Student: The target is a secoisolariciresinol dehydrogenase-like protein from Pentapetalae, possibly just one domain: MAATAQVLTSITRRLEGKVALITGAASGIEECTAKLFSQNGAKVVIADVQDELGLSVVEAIGPINSTYVHYDVTNEDDVKNAVDKTISI

The starting nanobody, numbered sequentially: QVQLVESGGGLVQAGGSLRLSCTASGYTDGAFLMAWYRQAPGKERELVAAITKKGRADYADSVKGRFTISRDNTKNTVSLQMDSLKPEDTAVYYCNAERFDKDDYEVETFWGQGTQVTVSS

The two are predicted to dock like this:
């Protein structure tokens, strides 16, 4: 897992070449984090149970730099699948 | 079963144009993402262009400004207009679709068989 939890200032593309898994990213502060990470060069995996909202975040970021996985934190298979997707990008 | 059927590949001289088309059969809900990938001999498969169900399109830097992706959601068809073709665009082009299955909460990925595009100088 490439856990890049560093907080970065926005305009330097400090996350170029990184892949970030962001749980809860269909809404709220996590959605904002996903957008900010993408603006700094990261590819982002949007992990949430709110499937339509999560797909809308992919729409907003763009499908080359983001993808969506259904993710329920209580489901061990979902956790494994989200990590596997993140590594495969 | 979902099948992706590609058409439109062929041989063209540099500077020319081709239009690839791909239709997904067996889908009732439509893909949330459709894309074109390509693979040149001896190279890894690379994403060329992708388009979401709502119409957001993104392109690889190498094709931006020359290629245009579009989709018709009522026919589950994705197209790639390729203009100003270069010999470096020579590759097998693959149609790709991703569907979210609300019953299983799984993203299913489908690939076409590929269509050859050859650009001669």
């Amino acid at each position: 897992m490439a856990a890049t939890a560093q907080v970065l200032t926005s305009i330097t593309r400090r996350l170029e070449g990184k892949v970030a898994l962001i749980t809860g990213a269909a809404s709220g502060i996590e959605e904002c984090t996903a957008k900010l990470f993408s603006q700094n060069g990261a590819k982002v995996v949007i992990a949430d149970v709110q499937d339509e909202l999560g797909l809308s975040v992919v729409e907003a970021i763009g499908p080359i730099n983001s993808t969506y996985v259904h993710y329920d934190v209580t489901n061990e298979d979902d956790v494994k699948n989200a990590v596997d997707k993140t590594i495969s990008i | 079963q979902v099948q992706l059927v590609e058409s439109g590949g062929g041989l063209v001289q540099a500077g020319g144009s081709l239009r690839l088309s791909c239709t997904a059969s067996g889908y009732t809900d439509g893909a949330f993402l459709m894309a074109w990938y390509r693979q040149a001999p001896g190279k890894e498969r690379e994403l060329v262009a992708a388009i979401t169900k709502k119409g957001r399109a993104d392109y690889a830097d190498s094709v931006k400004g020359r290629f245009t992706i579009s989709r018709d959601n009522t026919k589950n068809t994705v197209s790639l207009q390729m203009d100003s073709l270069k010999p470096e665009d020579t590759a097998v082009y693959y149609c790709n679709a991703e569907r979210f299955d609300k019953d299983d909460y799984e993203v299913e990925t489908f690939w076409g068989q590929g269509t050859q595009v050859t650009v001669s100088s």

Tutor: All structures and binding outcomes here are predicted, not measured.

Student: The first variant carries K54E in CDR2 and Y105W in CDR3. K54 rests against target E59, and Y105 against target H70. Is that a gain or a loss?

Tutor: A predicted loss, with no reliable placement on the target. Glutamate may repel E59, though the bulkier tryptophan could also be responsible.

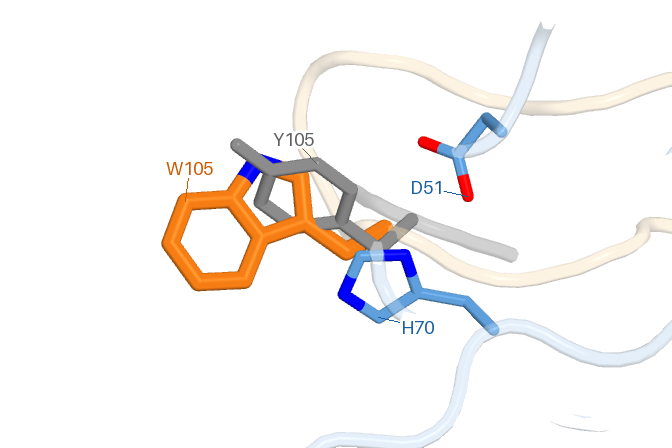
Y105W near target D51 and H70, with the old side chain gray, the new one orange and target residues blue. Here and below, any dashes link polar atoms that lie close in one sampled model; some don't hold up in repeat predictions, and the text doesn't count them.

Student: Next are F32L and R56Q. In CDR1, F32 touches target L55; in CDR2, R56 hydrogen-bonds to the target backbone at E59, A60 and I61. Will this bind worse?

Tutor: Yes, worse by prediction, and no dependable complex emerges. Glutamine may lack arginine's reach to that backbone, but F32L clouds the attribution.

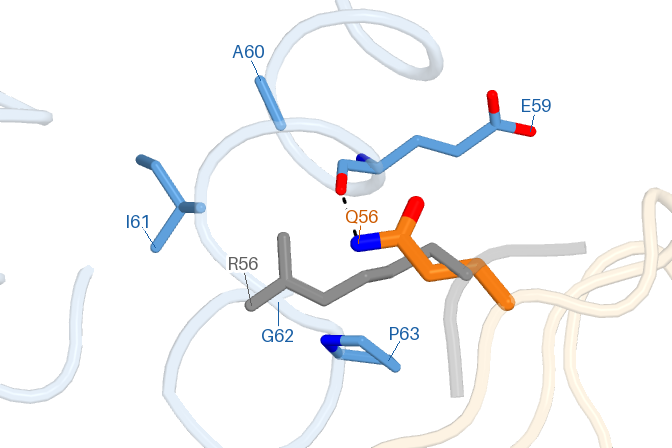
R56Q beside target residues E59 through P63.

Student: Take Y105E with E106R, in CDR3. Y105 touches target H70, while E106 has no stable partner. Beneficial, detrimental or neutral?

Tutor: Beneficial, as modelled, making this the best design so far. E105 hydrogen-bonds to H70. R106 forms a salt bridge with target D78, hydrogen-bonds to D77's backbone and touches N81. A positive charge plausibly suits that acidic patch.

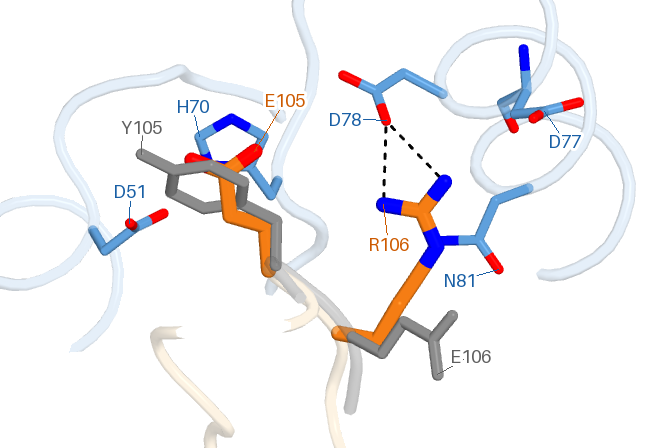
Y105E and E106R with target H70, D77, D78 and N81.

Student: Building on that, does D58V with F100Y strengthen or weaken the complex? In CDR2, D58 lies against target G62, P63 and I64; in CDR3, F100 meets target D51, Y68 and H70.

Tutor: It weakens it greatly in the prediction, leaving no credible binding arrangement. Branched valine may fit that target loop poorly, or tyrosine's hydroxyl may be hard to accommodate.

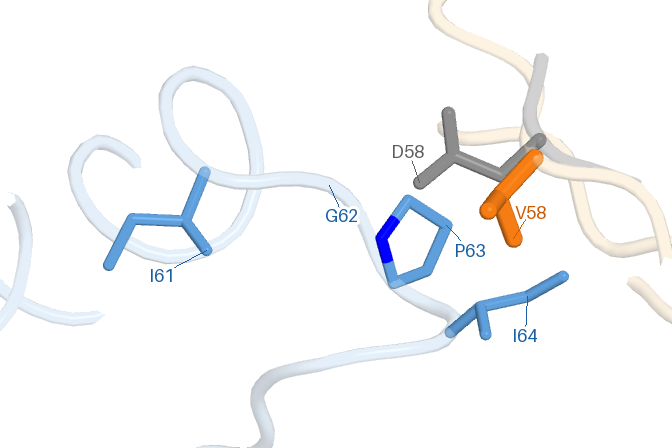
D58V overlaid on the earlier complex, near target I61 through I64.

Student: Were the binder to carry D104R and E105R, how would it fare? D104 has no lasting contact, and E105 hydrogen-bonds to target H70.

Tutor: Likely on par with the best design so far, which stays. R104 finds no partner, and R105 touches H70 without the hydrogen bond, suggesting that bond is dispensable.

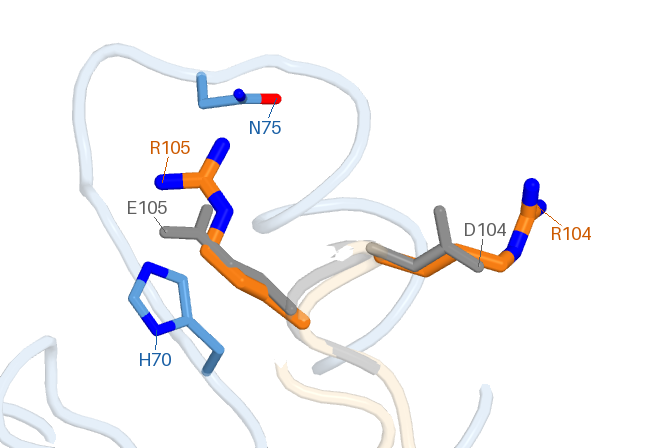
D104R and E105R near target H70 and N75.

Student: Is L33V with V107N a gain or a loss? L33, in CDR1, sits against target P63; V107, in CDR3, only grazes target Y68.

Tutor: A predicted gain, and both mutations carry forward. V33 still meets P63, while N107 hydrogen-bonds to Y68's backbone. Binder K54 also gains a backbone hydrogen bond with target E59. Asparagine's amide probably suits the target's strand, though neither mutation appears alone.

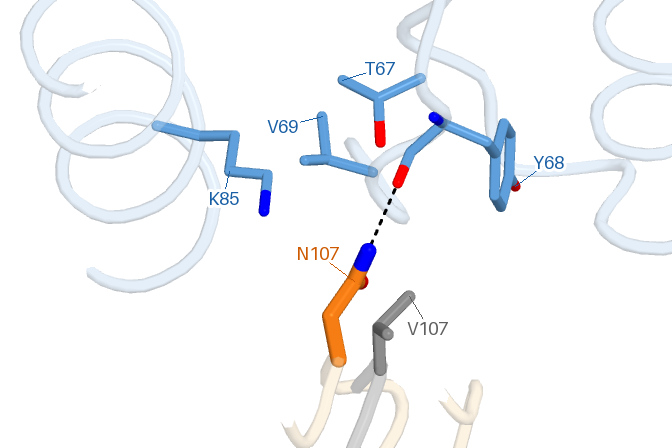
V107N with target T67, Y68, V69 and K85.

Student: Will I51F with E105I bind worse? Binder I51, in CDR2, brushes target P63. E105 bonds to target H70 but sits near the like-charged target D51.

Tutor: Yes, far worse by prediction. F51 makes no steady contact, I105 touches H70 without bonding, and neighboring hydrogen bonds disappear. Since arginine at 105 is tolerated without the H70 bond, I suspect F51 distorts CDR2 or 105 prefers polar residues.

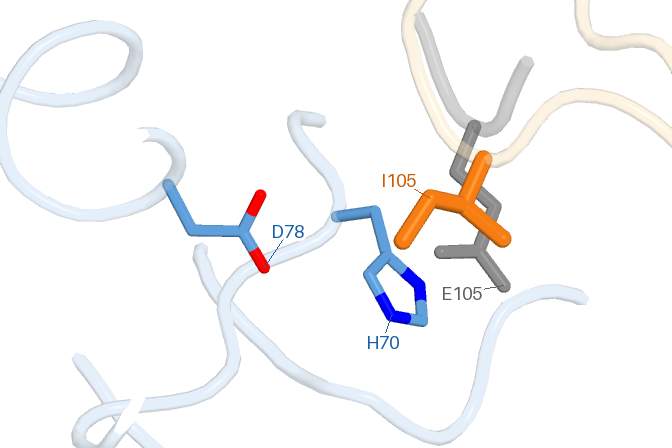
E105I near target H70 and D78.

Student: Choose a label for K53L with K54L, in CDR2. K53 skims target E59, while K54 rests on it and makes a backbone hydrogen bond.

Tutor: Neutral, as computed, so neither is kept. The leucines preserve those contacts, which apparently need no positive charge.

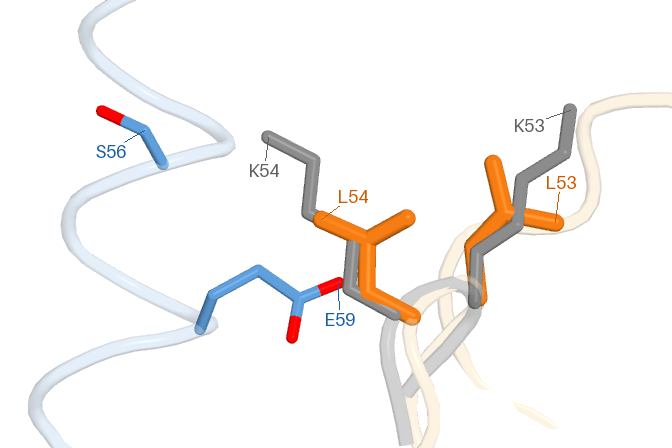
K53L and K54L beside target S56 and E59.

Student: Does F100L alone strengthen or weaken the complex? The ring contacts target D51, Y68 and H70.

Tutor: Neither, in the model, and F100 stays. Leucine keeps D51 and Y68 but loses H70, while other contacts shift in both directions. A smaller hydrophobic side chain seems sufficient.

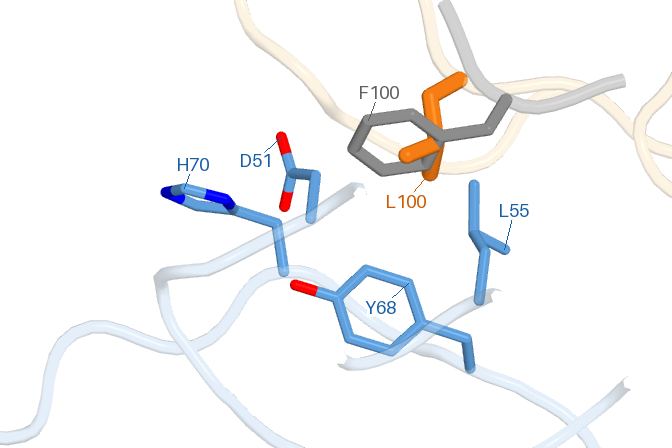
F100L among target D51, L55, Y68 and H70.

Student: How would K53S with R106Y fare? K53 hardly reaches target E59, while R106 engages target D77, D78 and N81.

Tutor: Likely worse than the best design so far. S53 merely grazes target L55, Y106 has no stable partner, and E105 loses its bond to target H70. The missing salt bridge is the likelier cause.

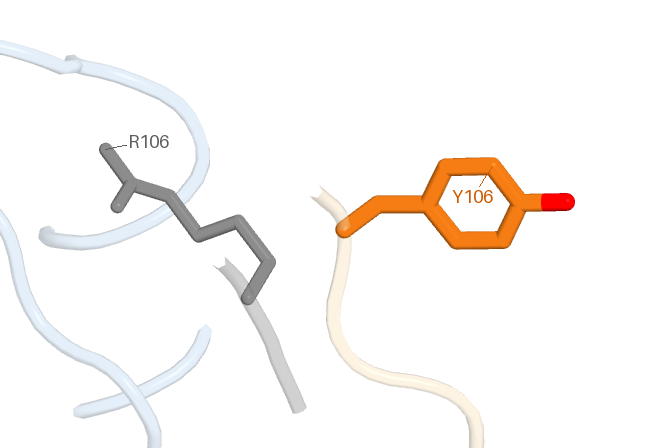
R106Y, with the old binder overlaid on the new complex.

Student: Is D58F with F100Q a gain or a loss? D58 touches target P63 and I64, and F100 lies against target D51, Y68 and H70.

Tutor: A large predicted loss, with no convincing fit. Phenylalanine may crowd the target loop, and glutamine gives up hydrophobic packing; either could explain it.

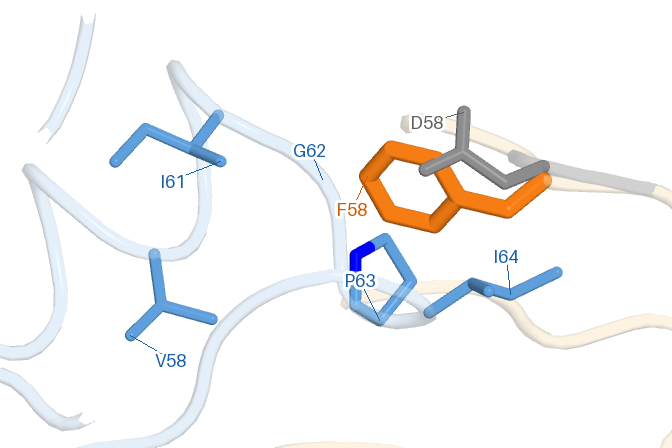
D58F overlaid on the earlier complex, near target V58 and I61 through I64.

Student: Consider K102F, in CDR3. K102 forms a salt bridge with target E52 in the starting design but now has no consistent contact. Will this bind worse?

Tutor: No, it is predicted to bind better and becomes the best design so far. F102 settles against target D51, E52 and L55. The ring probably covers L55 and the carbon portions of its acidic neighbors better than a flexible lysine does.

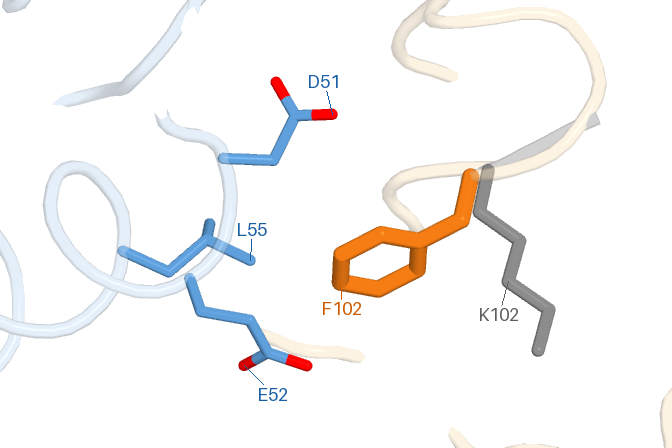
K102F with target D51, E52 and L55.

Student: Next door, D103 makes no regular target contact. Is D103V beneficial, detrimental or neutral?

Tutor: Neutral by prediction, and it is not kept. Valine finds no partner either, so its hydrophobic surface presumably adds nothing.

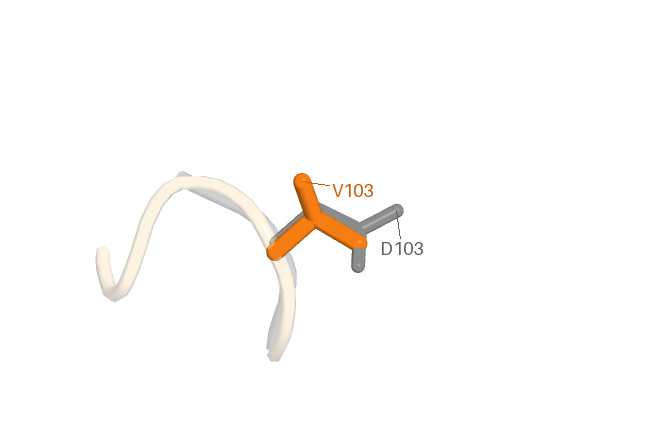
D103V, with no target residue close enough to show.

Student: Does F32Y with D58L strengthen or weaken the complex? F32 nestles against target L55, V58 and E59, and binder D58 against target P63 and I64.

Tutor: It weakens it sharply in the model, and the binder sits differently. Y32 moves to target H70, while L58 takes over F32's former patch. Either mutation might upset the original fit.

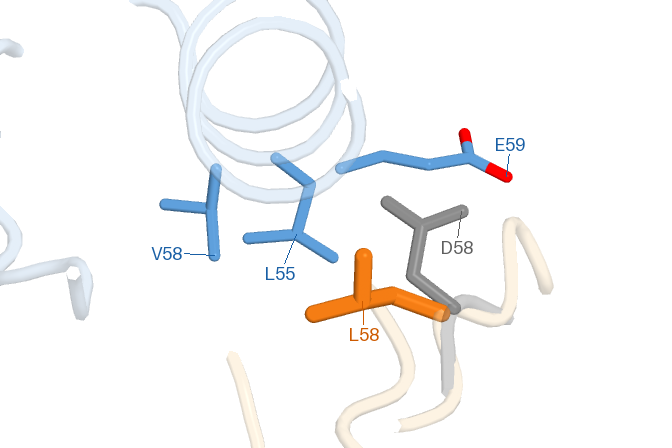
D58L near target L55, V58 and E59, with the old binder overlaid on the new complex.

Student: How would F100W with R106H fare? F100 contacts target D51, L55, Y68 and H70, and R106 pairs with target D78.

Tutor: Likely far worse. W100 shifts to H70 and D78, H106 has no steady partner, and binder F32 leaves target L55 and V58. Tryptophan may be too large, while histidine is shorter than arginine and mostly uncharged.

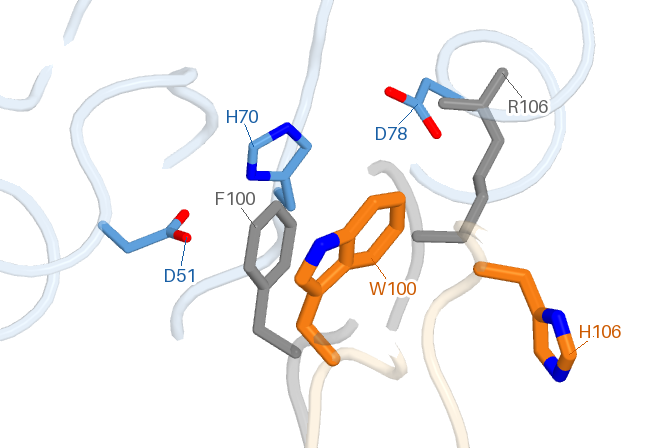
F100W and R106H near target D51, H70 and D78, with the old binder overlaid on the new complex.

Student: Is I51P with R106W a gain or a loss? Binder I51 lightly touches target P63, and R106 holds target D77, D78 and N81.

Tutor: A large predicted loss, without a trustworthy placement. Proline could disrupt the strand leading into CDR2, and tryptophan cannot form the salt bridge.

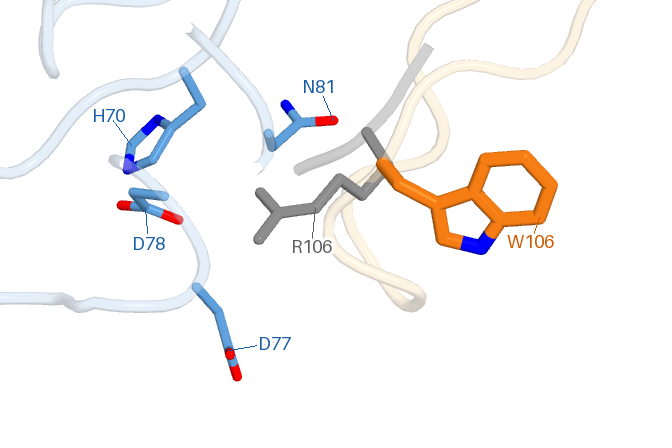
R106W overlaid on the earlier complex, near target H70, D77, D78 and N81.

Student: Will R106N alone bind worse, given R106's contacts with target D77, D78 and N81?

Tutor: Yes, worse by prediction. Asparagine keeps none of them. This isolates position 106 and suggests that arginine's length and charge matter.

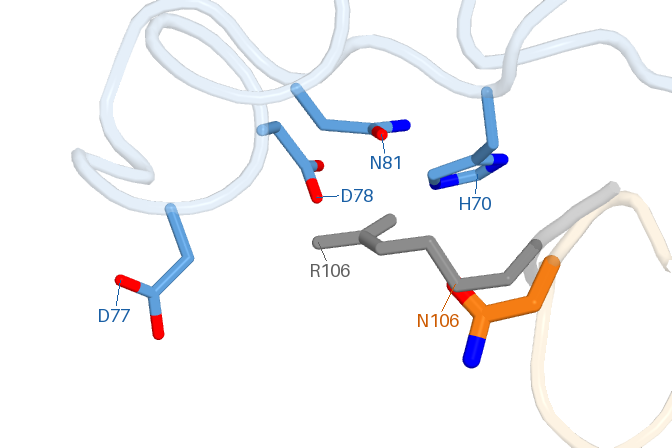
R106N near target H70, D77, D78 and N81.

Student: Which design is best overall?

Tutor: The one with L33V, K102F, Y105E, E106R and V107N. Its predicted binding is far better than the start's, with moderate confidence in the interface: QVQLVESGGGLVQAGGSLRLSCTASGYTDGAFVMAWYRQAPGKERELVAAITKKGRADYADSVKGRFTISRDNTKNTVSLQMDSLKPEDTAVYYCNAERFDFDDERNETFWGQGTQVTVSS

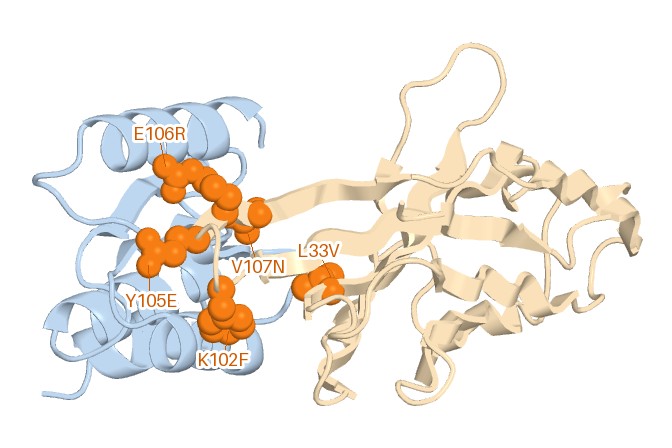
The final complex, with the target pale blue, the binder pale orange and the mutated side chains as orange spheres.

Student: What does this target want from a binder?

Tutor: The predictions favor hydrophobic cover around target L55, supplied by binder F32, F102 and phenylalanine or leucine at 100. They favor arginine at 106, facing target D77 and D78. Along the target's strand, binder N107 bonds to Y68's backbone, a polar residue at 105 meets H70, and binder E98 bonds to T67 and pairs with target K85.

Across target E59 through I64, the favored design keeps binder T52 and R56 for hydrogen bonds, with V33, L47, A50 and D58 against P63 or I64. Binder positions 53, 103 and 104 look tolerant, as does leucine at 54.

The predictions argue against replacing R106. They also caution against changing binder F32, I51, R56 or D58, putting glutamate at 54, or using larger or more polar residues at 100, although those warnings all rest on paired mutations.